Side-chain replacements in a minibinder against 4-carboxymuconolactone decarboxylase

A methionine, with its flexible, sulfur-bearing side chain, lay among nonpolar and charged neighbours on a helix of the target, a bacterial 4-carboxymuconolactone decarboxylase. Variants of a helical, 65-residue minibinder were ranked against this protein, each in comparison with the incumbent, the best design up to that point. All structures and effects on binding were computed, so they are plausible estimates and not measurements.

Target sequence: MTESMAARGDRIRREVLGDEHVDRSNQNASPFSKPVQDLVTEYCWGVAWGDDTLDRKTRSLLNIVMMVALNRRHELELHTKGALRNGVSPEEIQAALIQATIYCGVPAGMEGFRAAASVVDEEGR

Starting binder: SDEQDERIFALIQKAFARFARAAGIDVNSPEWKAVEQAFVDEFEAWKQGDHTGTKQRELFLKLFH

Predicted structure:
Amino acid sequence: MTESMAARGDRIRREVLGDEHVDRSNQNASPFSKPVQDLVTEYCWGVAWGDDTLDRKTRSLLNIVMMVALNRRHELELHTKGALRNGVSPEEIQAALIQATIYCGVPAGMEGFRAAASVVDEEGR
Amino acid sequence: SDEQDERIFALIQKAFARFARAAGIDVNSPEWKAVEQAFVDEFEAWKQGDHTGTKQRELFLKLFH
């Protein structure tokens, strides 16, 4: 164990969401937001995502359906990209969104599908 | 676009019917027709700005629970 939890969190976050996103987020951090970003990096990414009880594909699918439920389009697009990076197939994402529609309602499902479809179409280039 | 939204909604309906058949629900039953109508009503309301619809969830889960 030679990696601090903060360093582990940064590594995992980059592996899931991509370096460009992380670099942009770090560049936009302010003195006010930096301590919160550090906590997220350590506890969300280092501790939670670093816990292998659930693999990364499963964690990405959980985040997708949570963002549908919360109506968070930007974060849904981000985690759809991350899911694809982690090897989740478009078919698996579709299945998750269908289940989310059942439990969250048609409006949430439509918004989720529109966001995820835009990402899948872009990545399919 | 409106056409893309219609295609997405049709995909959702088709997938739900497939799940219902796999679970042994008679997709020709009045109970399932009520679920289908709730889907349509929620979709139409959503197109008009009403994002509060959960009726299809209530009806669908009743058939399973």
């Amino acid at each position: 164990m030679t990696e601090s939890m903060a360093a582990r969190g940064d590594r995992i976050r980059r592996e899931v969401l991509g370096d460009e996103h992380v670099d942009r987020s770090n560049q936009n951090a302010s003195p006010f937001s930096k301590p919160v970003q550090d906590l997220v990096t350590e506890y969300c990414w280092g501790v939670a995502w670093g816990d292998d009880t659930l693999d990364r594909k499963t964690r990405s699918l959980l985040n997708i359906v949570m963002m549908v439920a919360l109506n968070r389009r930007h974060e849904l697009e981000l985690h759809t990209k991350g899911a694809l990076r982690n090897g989740v197939s478009p078919e698996e994402i579709q299945a998750a969104l269908i289940q989310a529609t059942i439990y969250c309602g048609v409006p949430a499902g439509m918004e989720g599908f529109r966001a995820a479809a835009s990402v899948v179409d872009e990545e399919g280039r | 676009s409106d056409e893309q939204d219609e295609r997405i909604f049709a995909l959702i309906q088709k997938a739900f019917a497939r799940f219902a058949r796999a679970a042994g629900i008679d997709v020709n039953s009045p109970e399932w027709k009520a679920v289908e109508q709730a889907f349509v009503d929620e979709f139409e309301a959503w197109k008009q700005g009403d994002h509060t619809g959960t009726k299809q969830r209530e009806l669908f889960l009743k058939l399973f629970h």

In what follows, residues numbered up to 65 belong to the binder, and those with higher numbers belong to the target.

Variant 1. After L11F, W46Y and R57A, predicted binding was on par with that of the starting design. The replacements put an aromatic ring on the first helix, a smaller ring on the second, and a methyl group in place of a long cationic chain on the third. Neither design could be placed reliably on the target, and the start remained the incumbent.

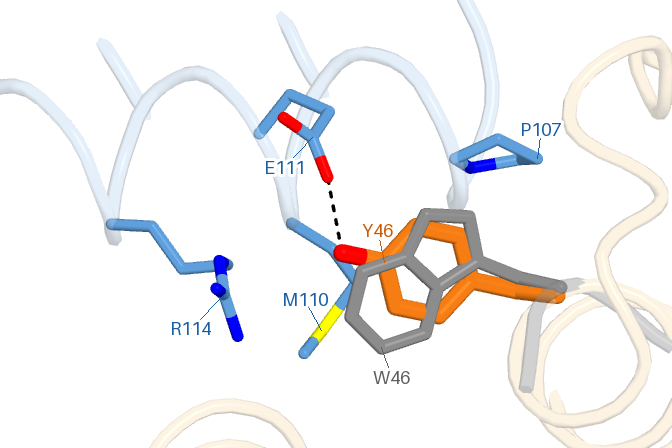
Binder replacement W46Y, with the old side chain in gray, the new one in orange, and target P107, M110, E111 and R114 in blue. These views use one predicted model apiece and draw its polar contacts as dashes; a bond that most other predictions lack is treated as absent in the text.

Variant 2. Against the target, I8T with L11V made for an essentially unchanged binder in the prediction. Both shortened aliphatic side chains on the first helix, and threonine added a hydroxyl. The binding geometry stayed uncertain, and neither replacement was kept.

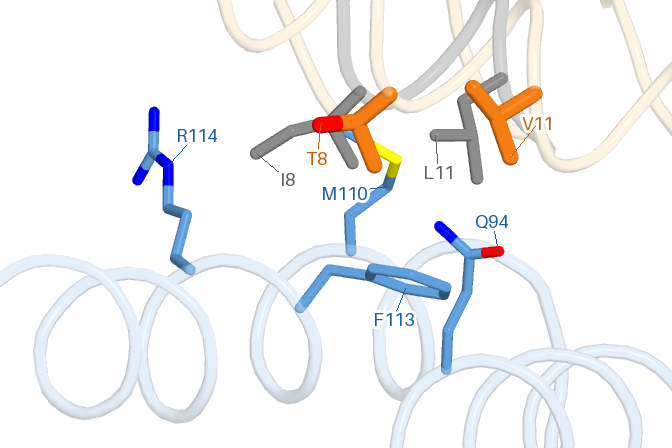
Binder replacements I8T and L11V with target Q94, M110, F113 and R114.

Variant 3. Binding after L11V, W46L and R57Y was predicted to be weaker. Positions 11 and 46 lost nonpolar bulk, while position 57 exchanged its charge for a phenol ring. There were no dependable contacts to explain the decline, and the incumbent stood.

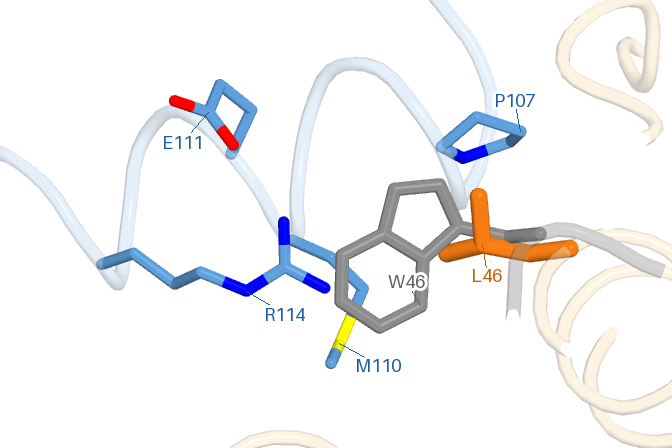
Binder replacement W46L with target P107, M110, E111 and R114.

Variant 4. Versus the incumbent, the variant with I8Y and R57F was expected to be about an equally good binder. Added aromatic surface on the first and third helices still left its position on the target unresolved, and the pair was set aside.

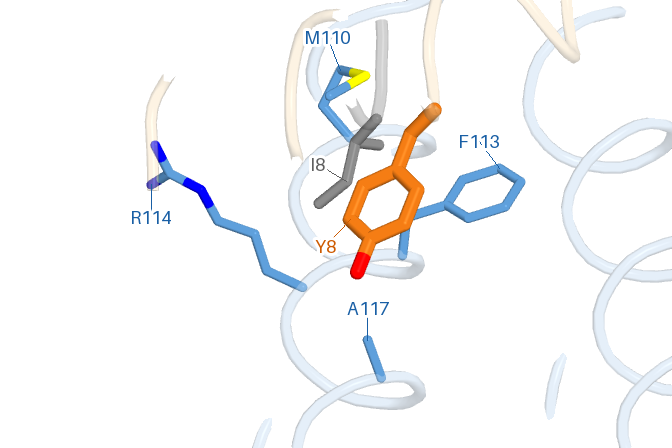
Binder replacement I8Y with target M110, F113, R114 and A117.

Variant 5. The computed effect of L11F, F19I and F39A on affinity was highly beneficial. The binder now took up a defined position, with F11 lying against target Q94, I98 and F113, a largely nonpolar patch suited to a phenyl ring. I19 only grazed target I98 and I102, as A39 did V106. Since L11F had brought no gain among the replacements of variant 1, removing bulk at 19 or 39 may have helped the helices settle, but the contributions could not be separated. All three were carried forward.

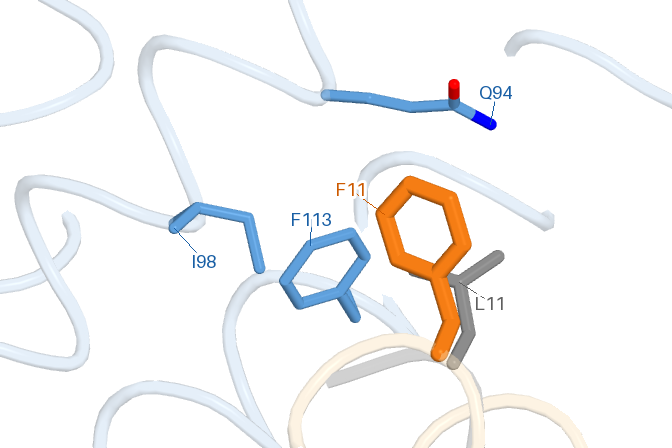
Binder replacement L11F with target Q94, I98 and F113.

Variant 6. After F9L, W46D and R57E, modelled binding was far worse than that of the incumbent. W46 had covered target P107, M110, E111 and R114 and hydrogen-bonded to E111, whereas aspartate retained only P107. L9 kept target M110 but lost V106, and E57 met G105 in place of Y103 and C104. Binder E42 gained contact with P107. Lost nonpolar coverage and a carboxylate near the acidic E111 were both plausible costs, and the variant was dropped.

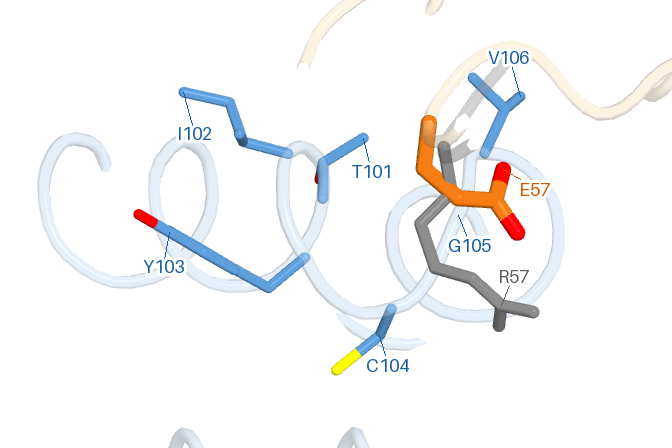
Binder replacement R57E with the target stretch from T101 to V106.

Variant 7. Q56Y with R57V made for a much poorer predicted binder. Q56 had rested on target V106 and hydrogen-bonded to its backbone; tyrosine bonded instead to the backbone of I102 and lay against I102 and G105. V57 still reached target Y103 and C104, and binder E42 took over the packing and backbone bond at V106. With so much preserved or exchanged, the contacts did not readily explain the size of the loss. The incumbent was retained.

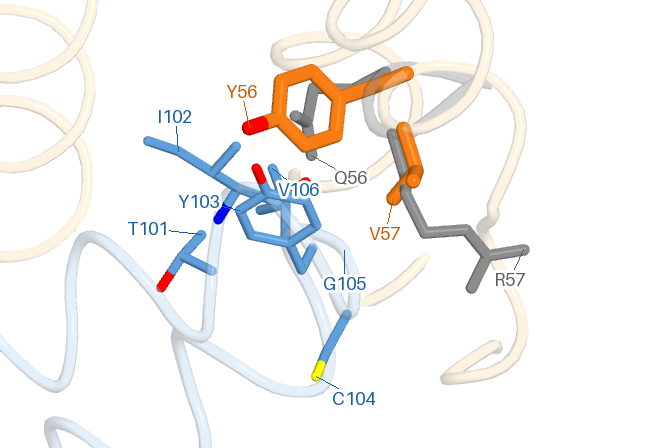
Binder replacements Q56Y and R57V with target T101 through V106.

Variant 8. Binding after E42D and G53P was computed to be stronger. E42 had only brushed target V106 and P107, while the shorter aspartate settled against V106. In the binder's loop, P53 remained as marginal to target P107 as glycine had been, but neighbouring T54 now met that residue, and R57 gained a hydrogen bond to the backbone of target Y103. Proline restricts backbone motion and may have steadied the loop, although neither replacement was tested alone. Both entered the incumbent.

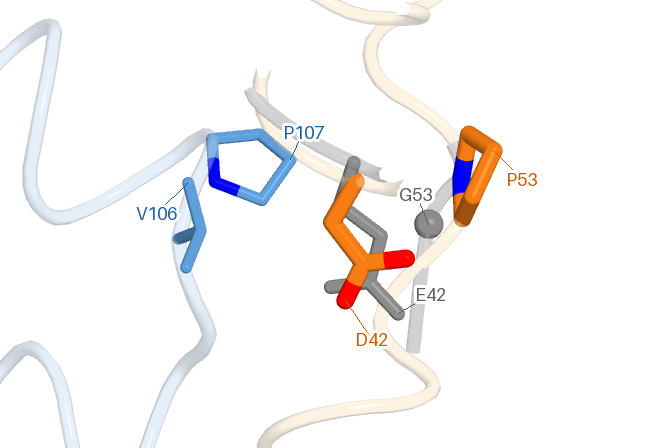
Binder replacements E42D and G53P with target V106 and P107.

Variant 9. Versus the incumbent, the F43Q variant was predicted to be much the weaker binder. The phenyl ring had pressed against target M110, whereas glutamine merely skimmed V106, P107 and M110. Contacts shifted elsewhere too: binder I12 moved from I98 to M110, F11 lost Q94, and F16 and A39 replaced D42 on V106. A polar amide was presumably a poor partner for this nonpolar surface, and F43 was kept.

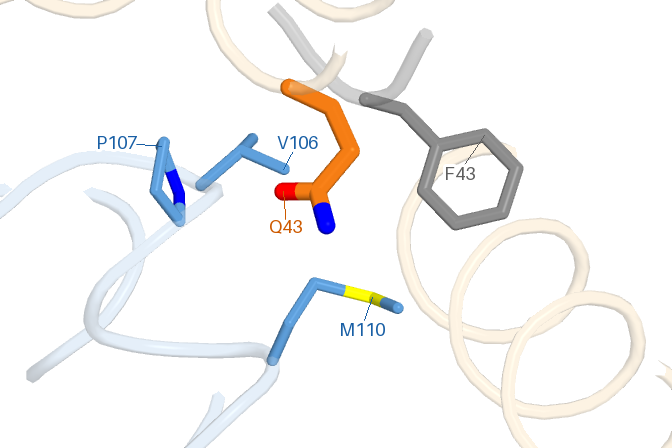
Binder replacement F43Q with target V106, P107 and M110.

Variant 10. The expected effect of D5L with F43Q on affinity was severely detrimental. D5 had lain against target M110 and formed a salt bridge with R114, which leucine could not do. With the F43 ring also gone, the binder no longer had a well-defined placement, and the variant was discarded. F43Q had been very costly by itself, so the share due to D5L remained unknown.

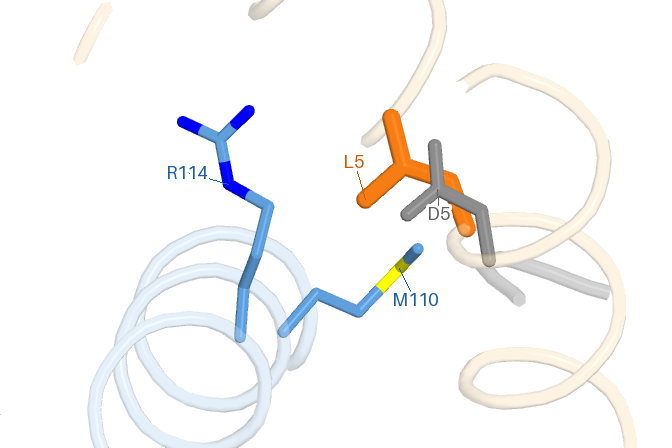
Binder replacement D5L with target M110 and R114.

Variant 11. After F43L, predicted binding was far worse than that of the incumbent. Leucine kept target M110 and added V106 and P107, while binder F16 and A39 gained V106 and D42 moved from V106 to P107. However, W46 lost both its contact with M110 and its hydrogen bond to E111. Hydrophobicity alone seemed insufficient at position 43, where the ring may also have supported neighbouring side chains. The replacement was not adopted.

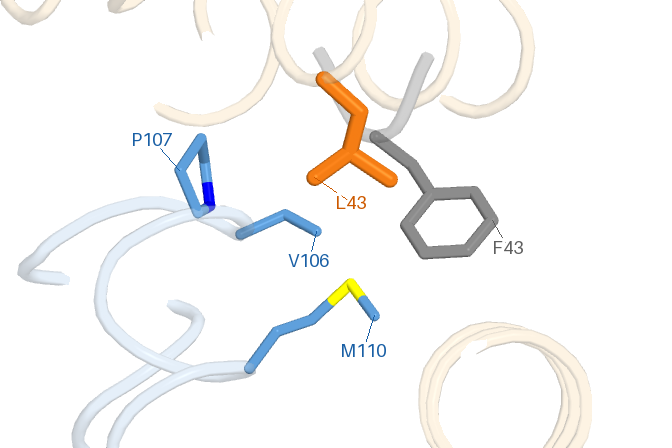
Binder replacement F43L with target V106, P107 and M110.

Variant 12. Against the target, I8V with F16M made for a worse binder in the computation. V8 retained target M110 and F113 but fell short of R114, and M16 retained I102 but not T101. Binder I12 also lost T101, W46 its packing against E111, and R57 its bond to the Y103 backbone. The smaller side chains probably filled the interface less completely, and neither was carried forward.

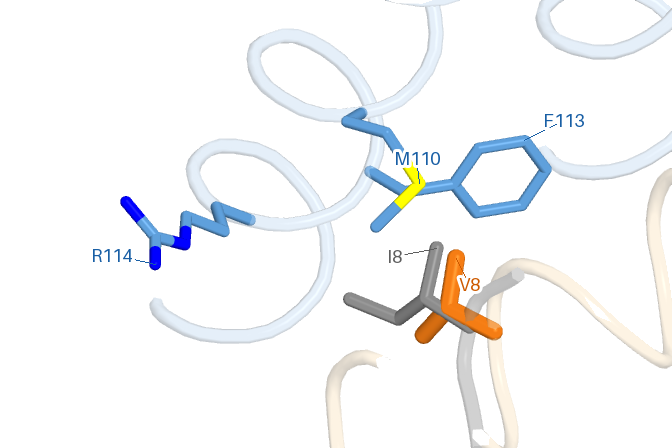
Binder replacement I8V with target M110, F113 and R114.

Variant 13. Binding after D5H and F9Y was modelled as far weaker. In the incumbent, D5 had paired with target R114 and touched M110, and F9 had covered V106 and M110; the variant could not be positioned with any certainty. Removal of the negative charge, a hydroxyl brought to a nonpolar patch, or both could have been responsible. The incumbent stood.

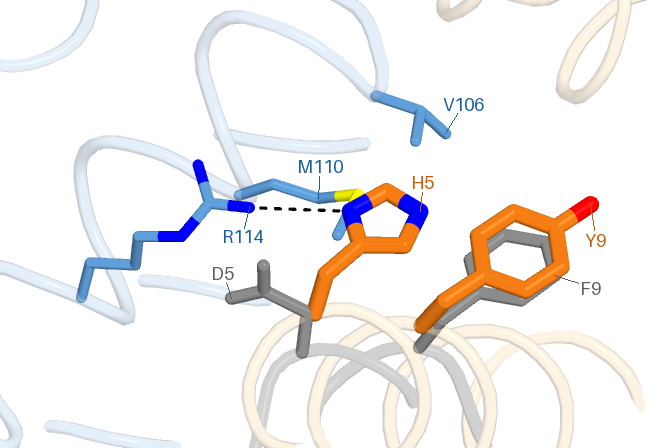
Binder replacements F9Y and D5H with target V106, M110 and R114.

Variant 14. Compared with the incumbent, the F43V variant was expected to bind much more weakly. Valine still reached target M110, but binder W46 no longer did. I12 lost target I98 and joined F16 and A39 on V106, from which D42 withdrew. As with leucine, an aliphatic group apparently could not maintain the arrangement that formed around the ring, and F43 stayed.

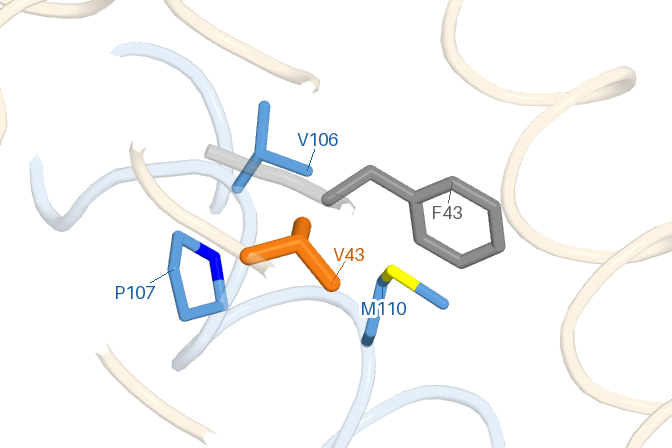
Binder replacement F43V with target V106, P107 and M110.

Variant 15. The predicted effect of F43Y with R57P on affinity was detrimental. Y43 preserved the contact with target M110 and added V106. P57 stayed on target Y103 but lost the backbone hydrogen bond and exchanged C104 for G105. Binder D42 and Q56 ceased to pack against V106, and Q56 bonded to the I102 backbone. Proline cannot donate a hydrogen bond and may have disturbed the third helix. The pair was rejected, though its loss was milder than those of the nonaromatic replacements at 43, consistent with a preference for a ring there.

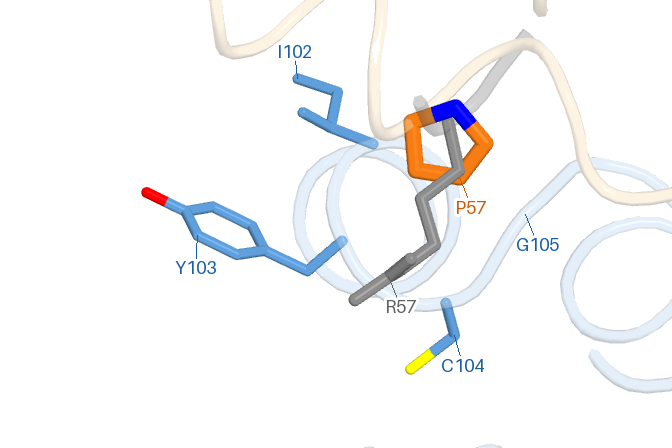
Binder replacement R57P with target I102, Y103, C104 and G105.

Variant 16. After W46Y and Q56A, computed binding was about level with that of the incumbent. Y46 still covered target P107, M110 and E111 and bonded to E111, and it traded packing against R114 for a hydrogen bond. A56 gave up the backbone bond to target V106 and scarcely reached that residue, while binder H51 gained P107 and R57 gained G105. Tyrosine, like tryptophan, combines a ring with a hydrogen-bond donor, which probably let it do similar work. The incumbent was unchanged.

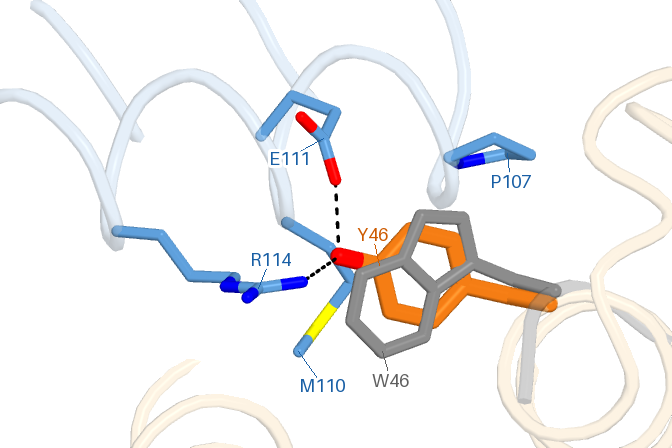
Binder replacement W46Y with target P107, M110, E111 and R114.

Variant 17. Together, F9W, F16Y and H51I made for a far worse predicted binder. W9 kept target V106 but lost M110, and Y16 kept I102 but lost T101. I51, in the loop, remained peripheral, with only glancing approaches to target N71, P107 and E111. Packing of binder W46 against E111 and of T54 against P107 also disappeared. The enlarged rings may have fitted poorly, though no single cause could be assigned, and none of the three was kept.

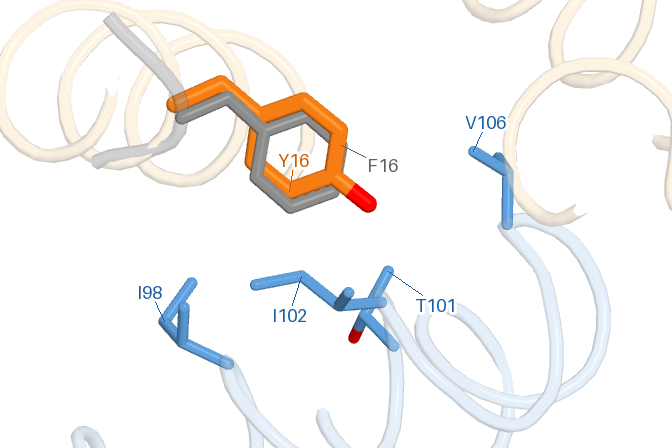
Binder replacement F16Y with target I98, T101, I102 and V106.

Variant 18. Binding after F64L was predicted to be stronger. F64, near the end of the third helix, had made no consistent contact with the target, and leucine only grazed I102. The gains appeared on the first helix, where F16 now reached target I98 and I19 settled against I102. The smaller residue plausibly acted indirectly, giving these side chains room to close on the target. The replacement was adopted.

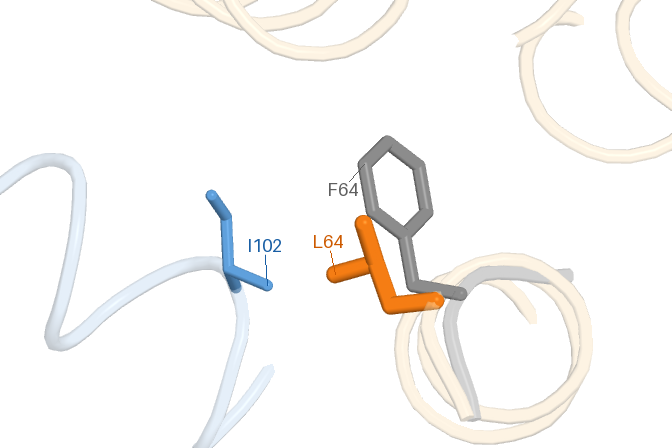
Binder replacement F64L with target I102.

Variant 18 was the best of the series and was predicted to bind far better than the start, with a confidently modelled interface. It carried L11F, F19I, F39A, E42D, G53P and F64L.

Final binder: SDEQDERIFAFIQKAFARIARAAGIDVNSPEWKAVEQAAVDDFEAWKQGDHTPTKQRELFLKLLH

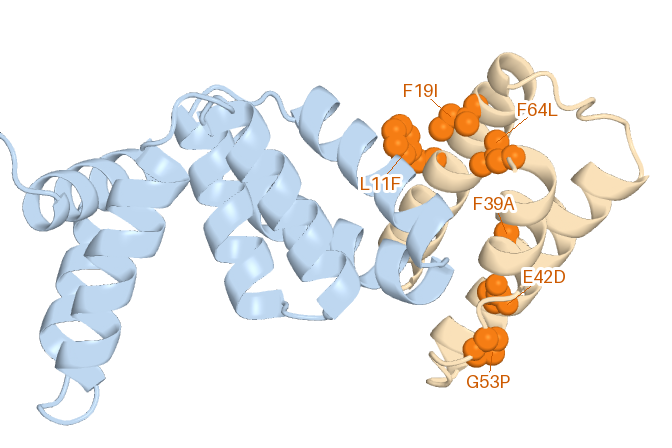
The whole final complex, with the target in pale blue, the binder in pale orange, and side chains that differ from the start as orange spheres.

The predictions favored a binder that surrounded target M110 and covered the nonpolar surface beside it. Binder D5, I8, F43 and W46 met the methionine, while F9 lay on V106. Along the first helix, F11, I12, A15, F16 and I19 spread over the patch formed by target I98, T101, I102 and F113, and F60 and L61 added contacts with I102 and Y103. The clearest preference was for phenylalanine at 43. Position 46 appeared to suit an aromatic hydrogen-bond donor facing target E111, either tryptophan or tyrosine.

Around this core, the favored designs had aspartate at 5 opposite target R114 and arginine at 57 bonded to the Y103 backbone, although neither position was varied alone. The backbone bond from Q56 was dispensable, at least alongside W46Y. The predictions also favored D42 together with P53, leucine over phenylalanine at 64, and smaller side chains at 19 and 39 in company with F11. They disfavored glutamine, leucine or valine at 43, as well as combinations that removed the charge at 5, put acids at 46 and 57, or altered the phenyl rings at 9 and 16.